# Fitting a nanobody to a charged helical surface

A helical surface crowded with arginines poses an awkward chemical problem. Their long, flexible side chains are well solvated, so a binder that covers them has to replace lost water with salt bridges, hydrogen bonds or close packing. The site studied here, on 3-deoxy-D-manno-octulosonic acid transferase, mixed such arginines with acidic residues and a few nonpolar ones.

Target sequence, possibly one domain of the protein: MTDVVDSDELMRRMQRARSCAAREERTWRERHEELRSSDPEAAREAAVRTVAYETVLRVLDEVLTPGRHAGDG

Starting nanobody (VHH): QLQLQESGPGLVKPSETLSLTCTVSGGSIRRAAYYWGWIRQPPGKGLEWIGDILYSGNANYNPSLENRVTISVDTSKNQFSLKLSSVTAADTAVYYCARLLIDEDGETLIDVRGQGTLVTVSS

Structures and outcomes were computed rather than measured, with each change judged by how a structure prediction model rated the interface. A script chose the changes and applied each to the best design so far, called the incumbent. Residues were numbered sequentially along each chain, with no antibody numbering scheme.

## 1. A33S

The change A33S, in the nanobody's CDR1, was predicted to boost binding greatly. Alanine had rested against target A22 and E25. Serine kept both contacts and added a hydrogen bond to E25 and a backbone hydrogen bond to target R26. Elsewhere, packing was lost between binder Y35 and target R18, and between binder L54 and target D61.

The hydroxyl probably supplied a partner for the carboxylate while adding little bulk. This mutant became the incumbent.

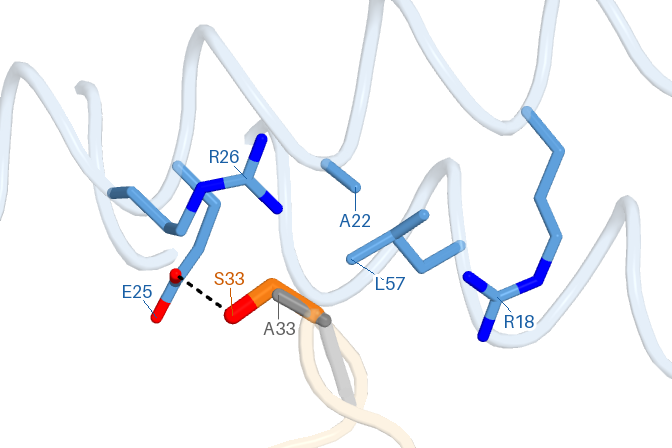
A33S beside target A22, E25 and R26, with the old side chain in gray, the new one in orange and target residues in blue. In every panel, a dashed line is a polar contact in that particular model; the text goes by what most predictions agree on, which may be fewer bonds.

## 2. R31S

With R31S in CDR1, the nanobody was predicted to bind far more weakly. Arginine had formed a salt bridge with target E25 and lain against target R29 despite their like charges. Serine made no lasting contact.

Binder S33 also lost its packing with E25 and its backbone hydrogen bond to target R26. New packing between S33 and R26, and a hydrogen bond from binder Y35 to target R18, apparently could not compensate. R31 stayed.

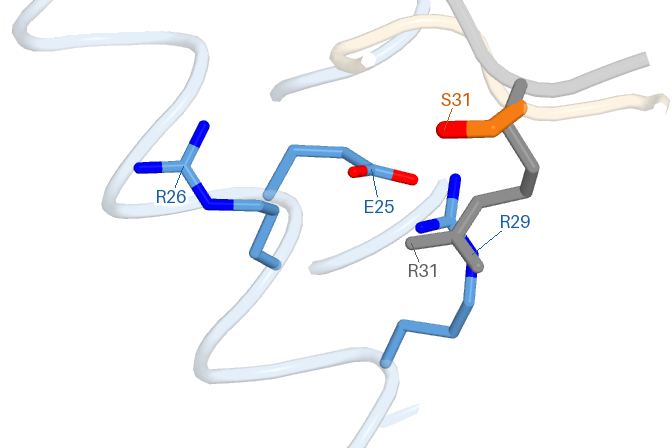
R31S with target E25, R26 and R29.

## 3. S33N

S33N was predicted to diminish binding sharply. Serine had been hydrogen-bonded to target E25 and R26, but the mutant could not be placed reliably, leaving its contacts unknown. Asparagine can also form hydrogen bonds, so its larger size or different geometry may have been the obstacle. The incumbent was kept.

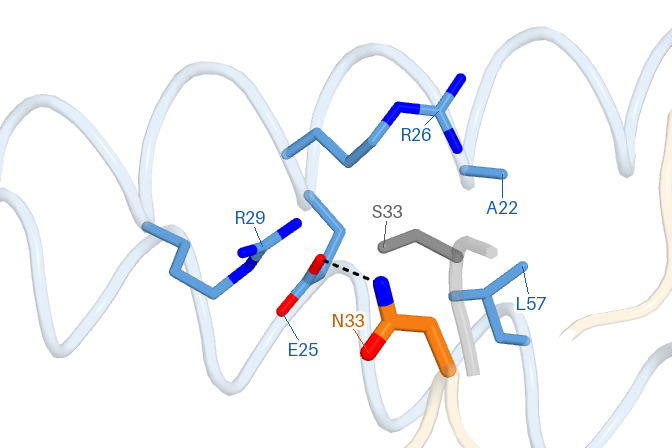
S33N near target A22, E25, R26 and R29.

## 4. S33G

Removing the same side chain through S33G gave a mutant predicted to bind much more weakly, with no dependable pose. Glycine lacks both serine's hydroxyl and the side-chain carbon available to pack against target A22 and E25, and it may also have loosened CDR1. Small size alone seemed insufficient, and serine remained.

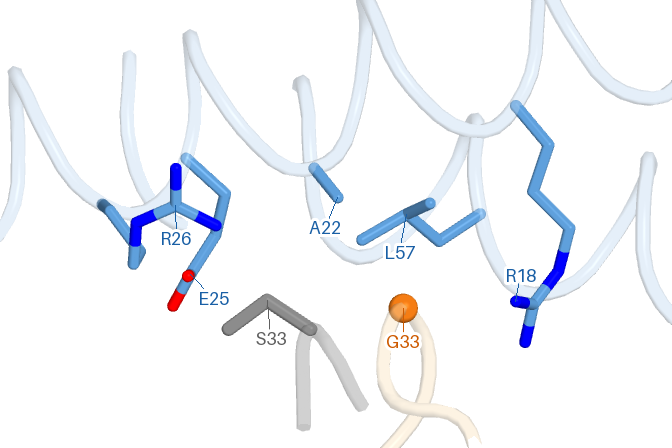
S33G with target A22, E25 and R26.

## 5. Y34I

The neighboring CDR1 change Y34I was predicted to diminish binding severely and was dropped. Tyrosine had lain against target R26, whereas the isoleucine mutant had no trustworthy placement. An aromatic ring offers arginine a broad, flat face, which a branched aliphatic side chain probably could not replace.

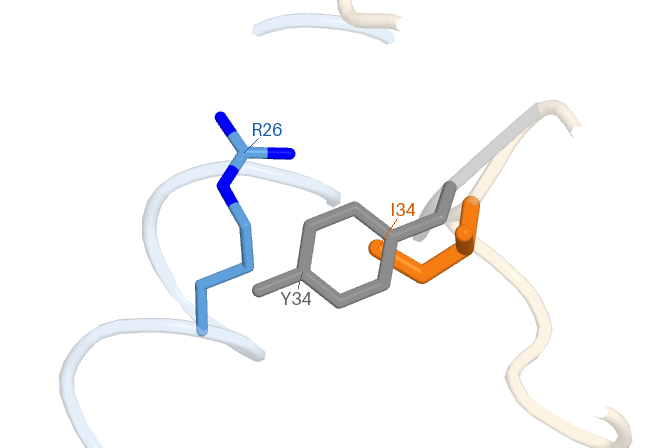
Y34I laid onto the incumbent's pose, beside target R26.

## 6. E104Q

In CDR3, E104Q yielded a mutant predicted to bind more weakly. Glutamate had fitted against target R16, S19, C20 and R23 and formed a salt bridge with R23. Glutamine retained only the packing with C20.

Because the two side chains are nearly the same size, the loss pointed to the negative charge, which plausibly held this residue between the target's arginines. E104 was retained.

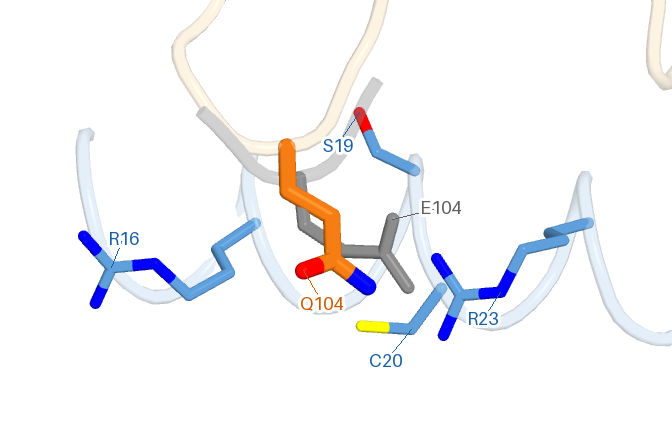
E104Q among target R16, S19, C20 and R23.

## 7. N60Y

The CDR2 mutant N60Y was predicted to bind far more weakly than the incumbent. Asparagine had only grazed target R68, and tyrosine made similarly faint contact with target T65. The nanobody shifted on the target, and binder E104 lost its packing against target S19.

The local contacts did not explain so large an effect, although the shift may have contributed. The change was discarded.

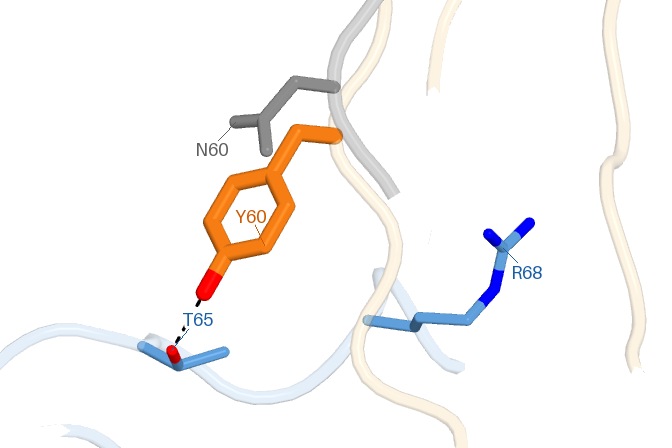
N60Y with target T65 and R68.

## 8. E104A

Shortening the CDR3 glutamate with E104A was predicted to diminish binding greatly. Alanine only brushed target R16, S19, C20 and R23, and the salt bridge was gone. The setback was larger than with glutamine, suggesting that the side chain's reach mattered as well as its charge. The incumbent stood.

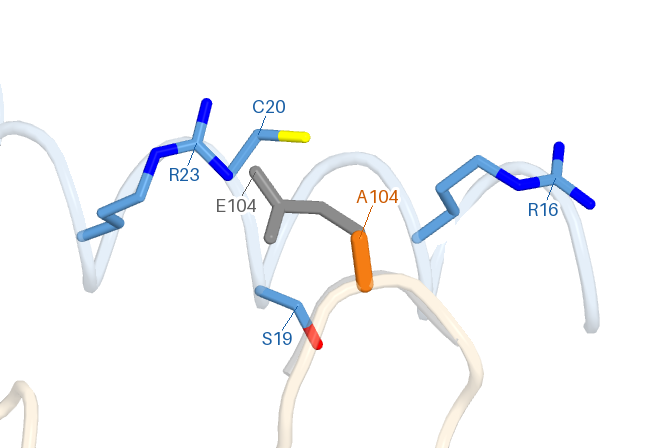
E104A among target R16, S19, C20 and R23.

## 9. G106N

G106N, also in CDR3, was predicted to leave binding essentially unchanged. Glycine had no persistent target contact, and asparagine merely skimmed target Q15, while binder N58 gained packing against target T65. The position seemed peripheral enough to accept this side chain without profiting from it. The change was not carried forward.

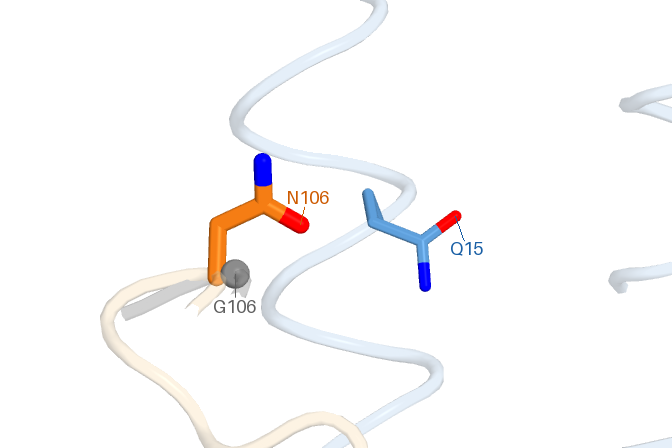
G106N near target Q15.

## 10. S33I

Back in CDR1, the S33I mutant was predicted to bind much more weakly and was set aside. No reliable complex emerged. Isoleucine cannot reproduce serine's side-chain hydrogen bonding with target E25, and its branching close to the backbone may have crowded the target helix around A22.

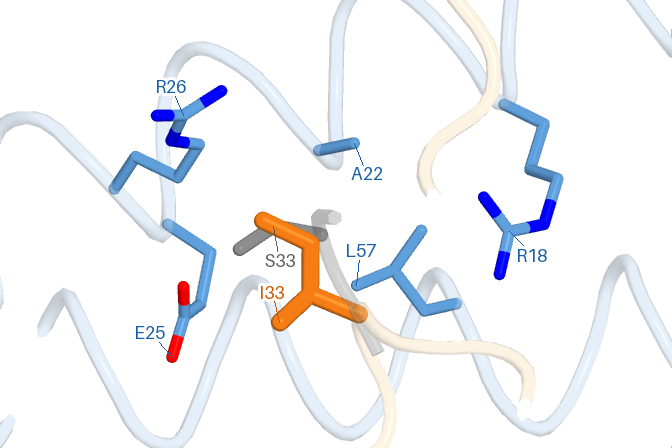
S33I with target A22, E25 and R26.

## 11. S33Y

Introducing a ring through S33Y was predicted to diminish binding steeply, and the mutant's placement was uncertain. Tyrosine has a hydroxyl, as serine does, but carries it much farther from the backbone. It probably could not offer that group to target E25 without displacing the loop. S33 was kept.

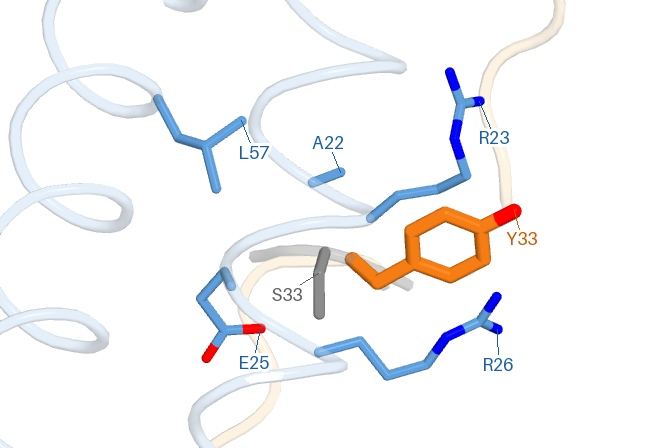
S33Y near target A22, R23, E25 and R26.

## 12. S33L

The nanobody carrying S33L was predicted to bind far more weakly, so the incumbent remained. This mutant also lacked a credible pose. Leucine branches farther out than isoleucine, which argued against branch position as the sole problem. Taken together, these substitutions suggested a tight space beside target A22 and E25 that suited a short hydrogen-bond donor.

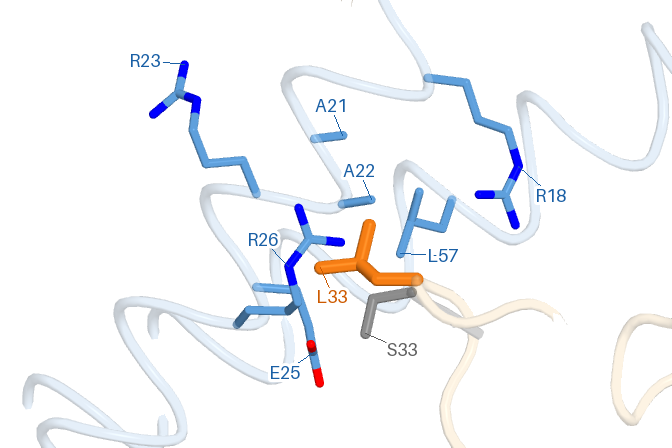
S33L laid onto the incumbent's pose, with target A22, E25 and R26.

## 13. I102T

I102T, in CDR3, was predicted to diminish binding. Isoleucine had taken part in a backbone hydrogen bond with target S19. Threonine also hydrogen-bonded to S19, but the nanobody's pose moved.

These contacts left the cause unclear; the larger nonpolar side chain may have helped shape the loop. I102 stayed.

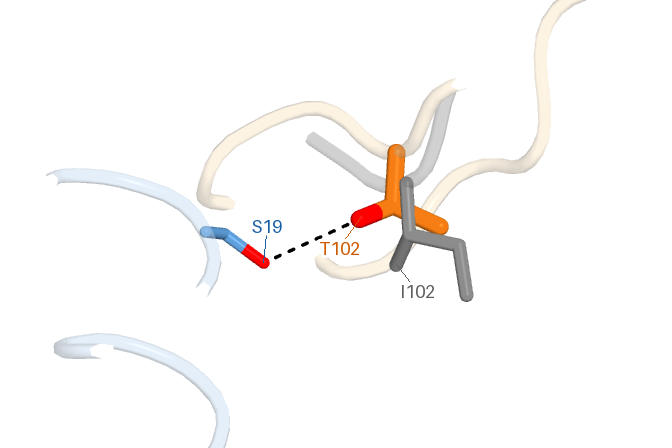
I102T beside target S19.

## 14. R31K

The CDR1 change R31K produced a mutant predicted to bind much more weakly. Lysine lost arginine's salt bridge to target E25 and its packing against target R29, yet remained near R29's positive charge. The pose shifted, and packing was lost between binder S33 and target E25 and between binder E104 and target R16.

Alongside R31S, this suggested a need for arginine's reach and flat guanidinium group, beyond positive charge alone. The incumbent was unchanged.

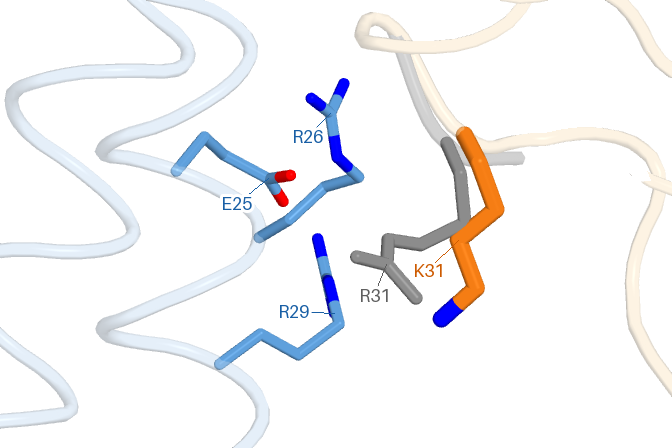
R31K with target E25, R26 and R29.

## 15. L54W

L54W, in CDR2, was predicted to diminish binding heavily and was not kept. In the incumbent, leucine had rested against target R18. The tryptophan mutant could not be positioned with confidence, so crowding by its larger ring system was only a possible explanation.

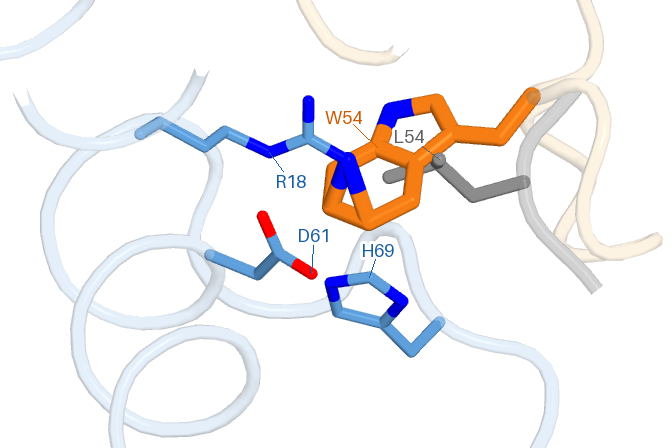
L54W near target R18, D61 and H69.

## 16. A32L

With A32L in CDR1, the nanobody was predicted to bind more tightly. Leucine preserved alanine's backbone hydrogen bond to target R18 and its packing against target L57, and it also reached target R58. Binder Y35 regained packing against R18, and binder S56 gained a hydrogen bond to target D61.

The longer side chain probably filled space beside L57 and the aliphatic part of R58, although the gains elsewhere may have contributed. This mutant became the incumbent.

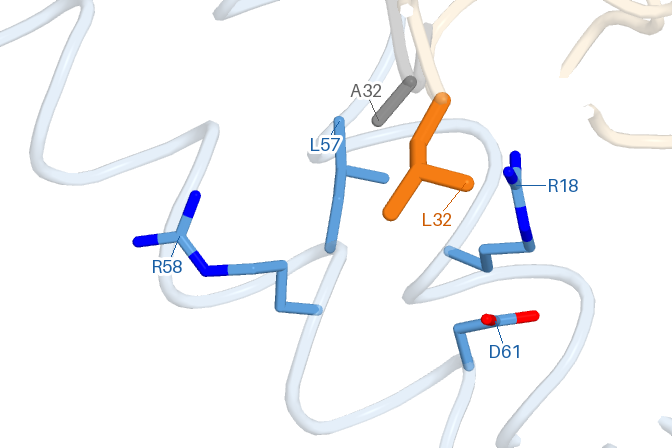
A32L with target R18, L57, R58 and D61.

## The resulting design

The best design overall combined A33S and A32L. Its interface was modelled with confidence, and it was predicted to bind far more tightly than the starting nanobody.

Final sequence: QLQLQESGPGLVKPSETLSLTCTVSGGSIRRLSYYWGWIRQPPGKGLEWIGDILYSGNANYNPSLENRVTISVDTSKNQFSLKLSSVTAADTAVYYCARLLIDEDGETLIDVRGQGTLVTVSS

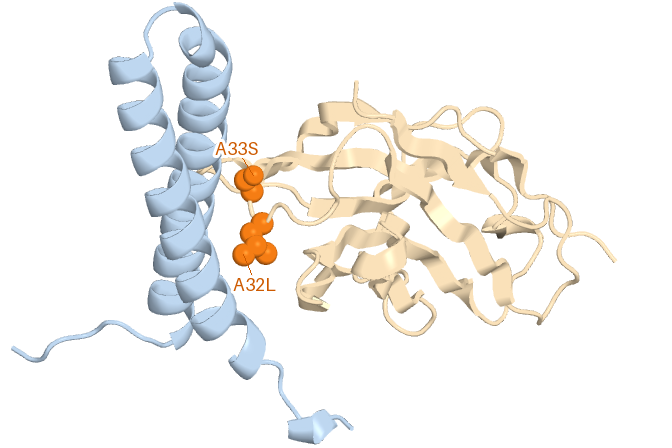
The whole final complex, with the target in pale blue, the binder in pale orange and the side chains changed by A32L and A33S as orange spheres.

## What this target wanted from a binder

The predictions favored a CDR1 with distinct chemistry at adjacent positions. Binder position 31 called for arginine, bridging to target E25, and position 32 for leucine over alanine, reaching target L57 and R58. Position 33 did best with serine's short hydroxyl beside E25, and position 34 with tyrosine's ring against target R26.

In CDR3, the predictions favored a long acidic side chain at position 104, paired with target R23, and isoleucine over threonine at 102. The final model also showed backbone hydrogen bonds from binder I102 and D103 to target S19, binder L101 against target R26, and a salt bridge from binder D105 to target R16, although positions 101, 103 and 105 were never varied. In CDR2, leucine at 54 lay against target R18.

The changes to avoid, according to the predictions, were glycine or anything larger than serine at 33, serine or lysine at 31, loss of the ring at 34 or the charge at 104, and bulky aromatics at 54 or 60. Added nonpolar bulk helped only at position 32, where the target offered a nonpolar neighbor and apparently room to reach it.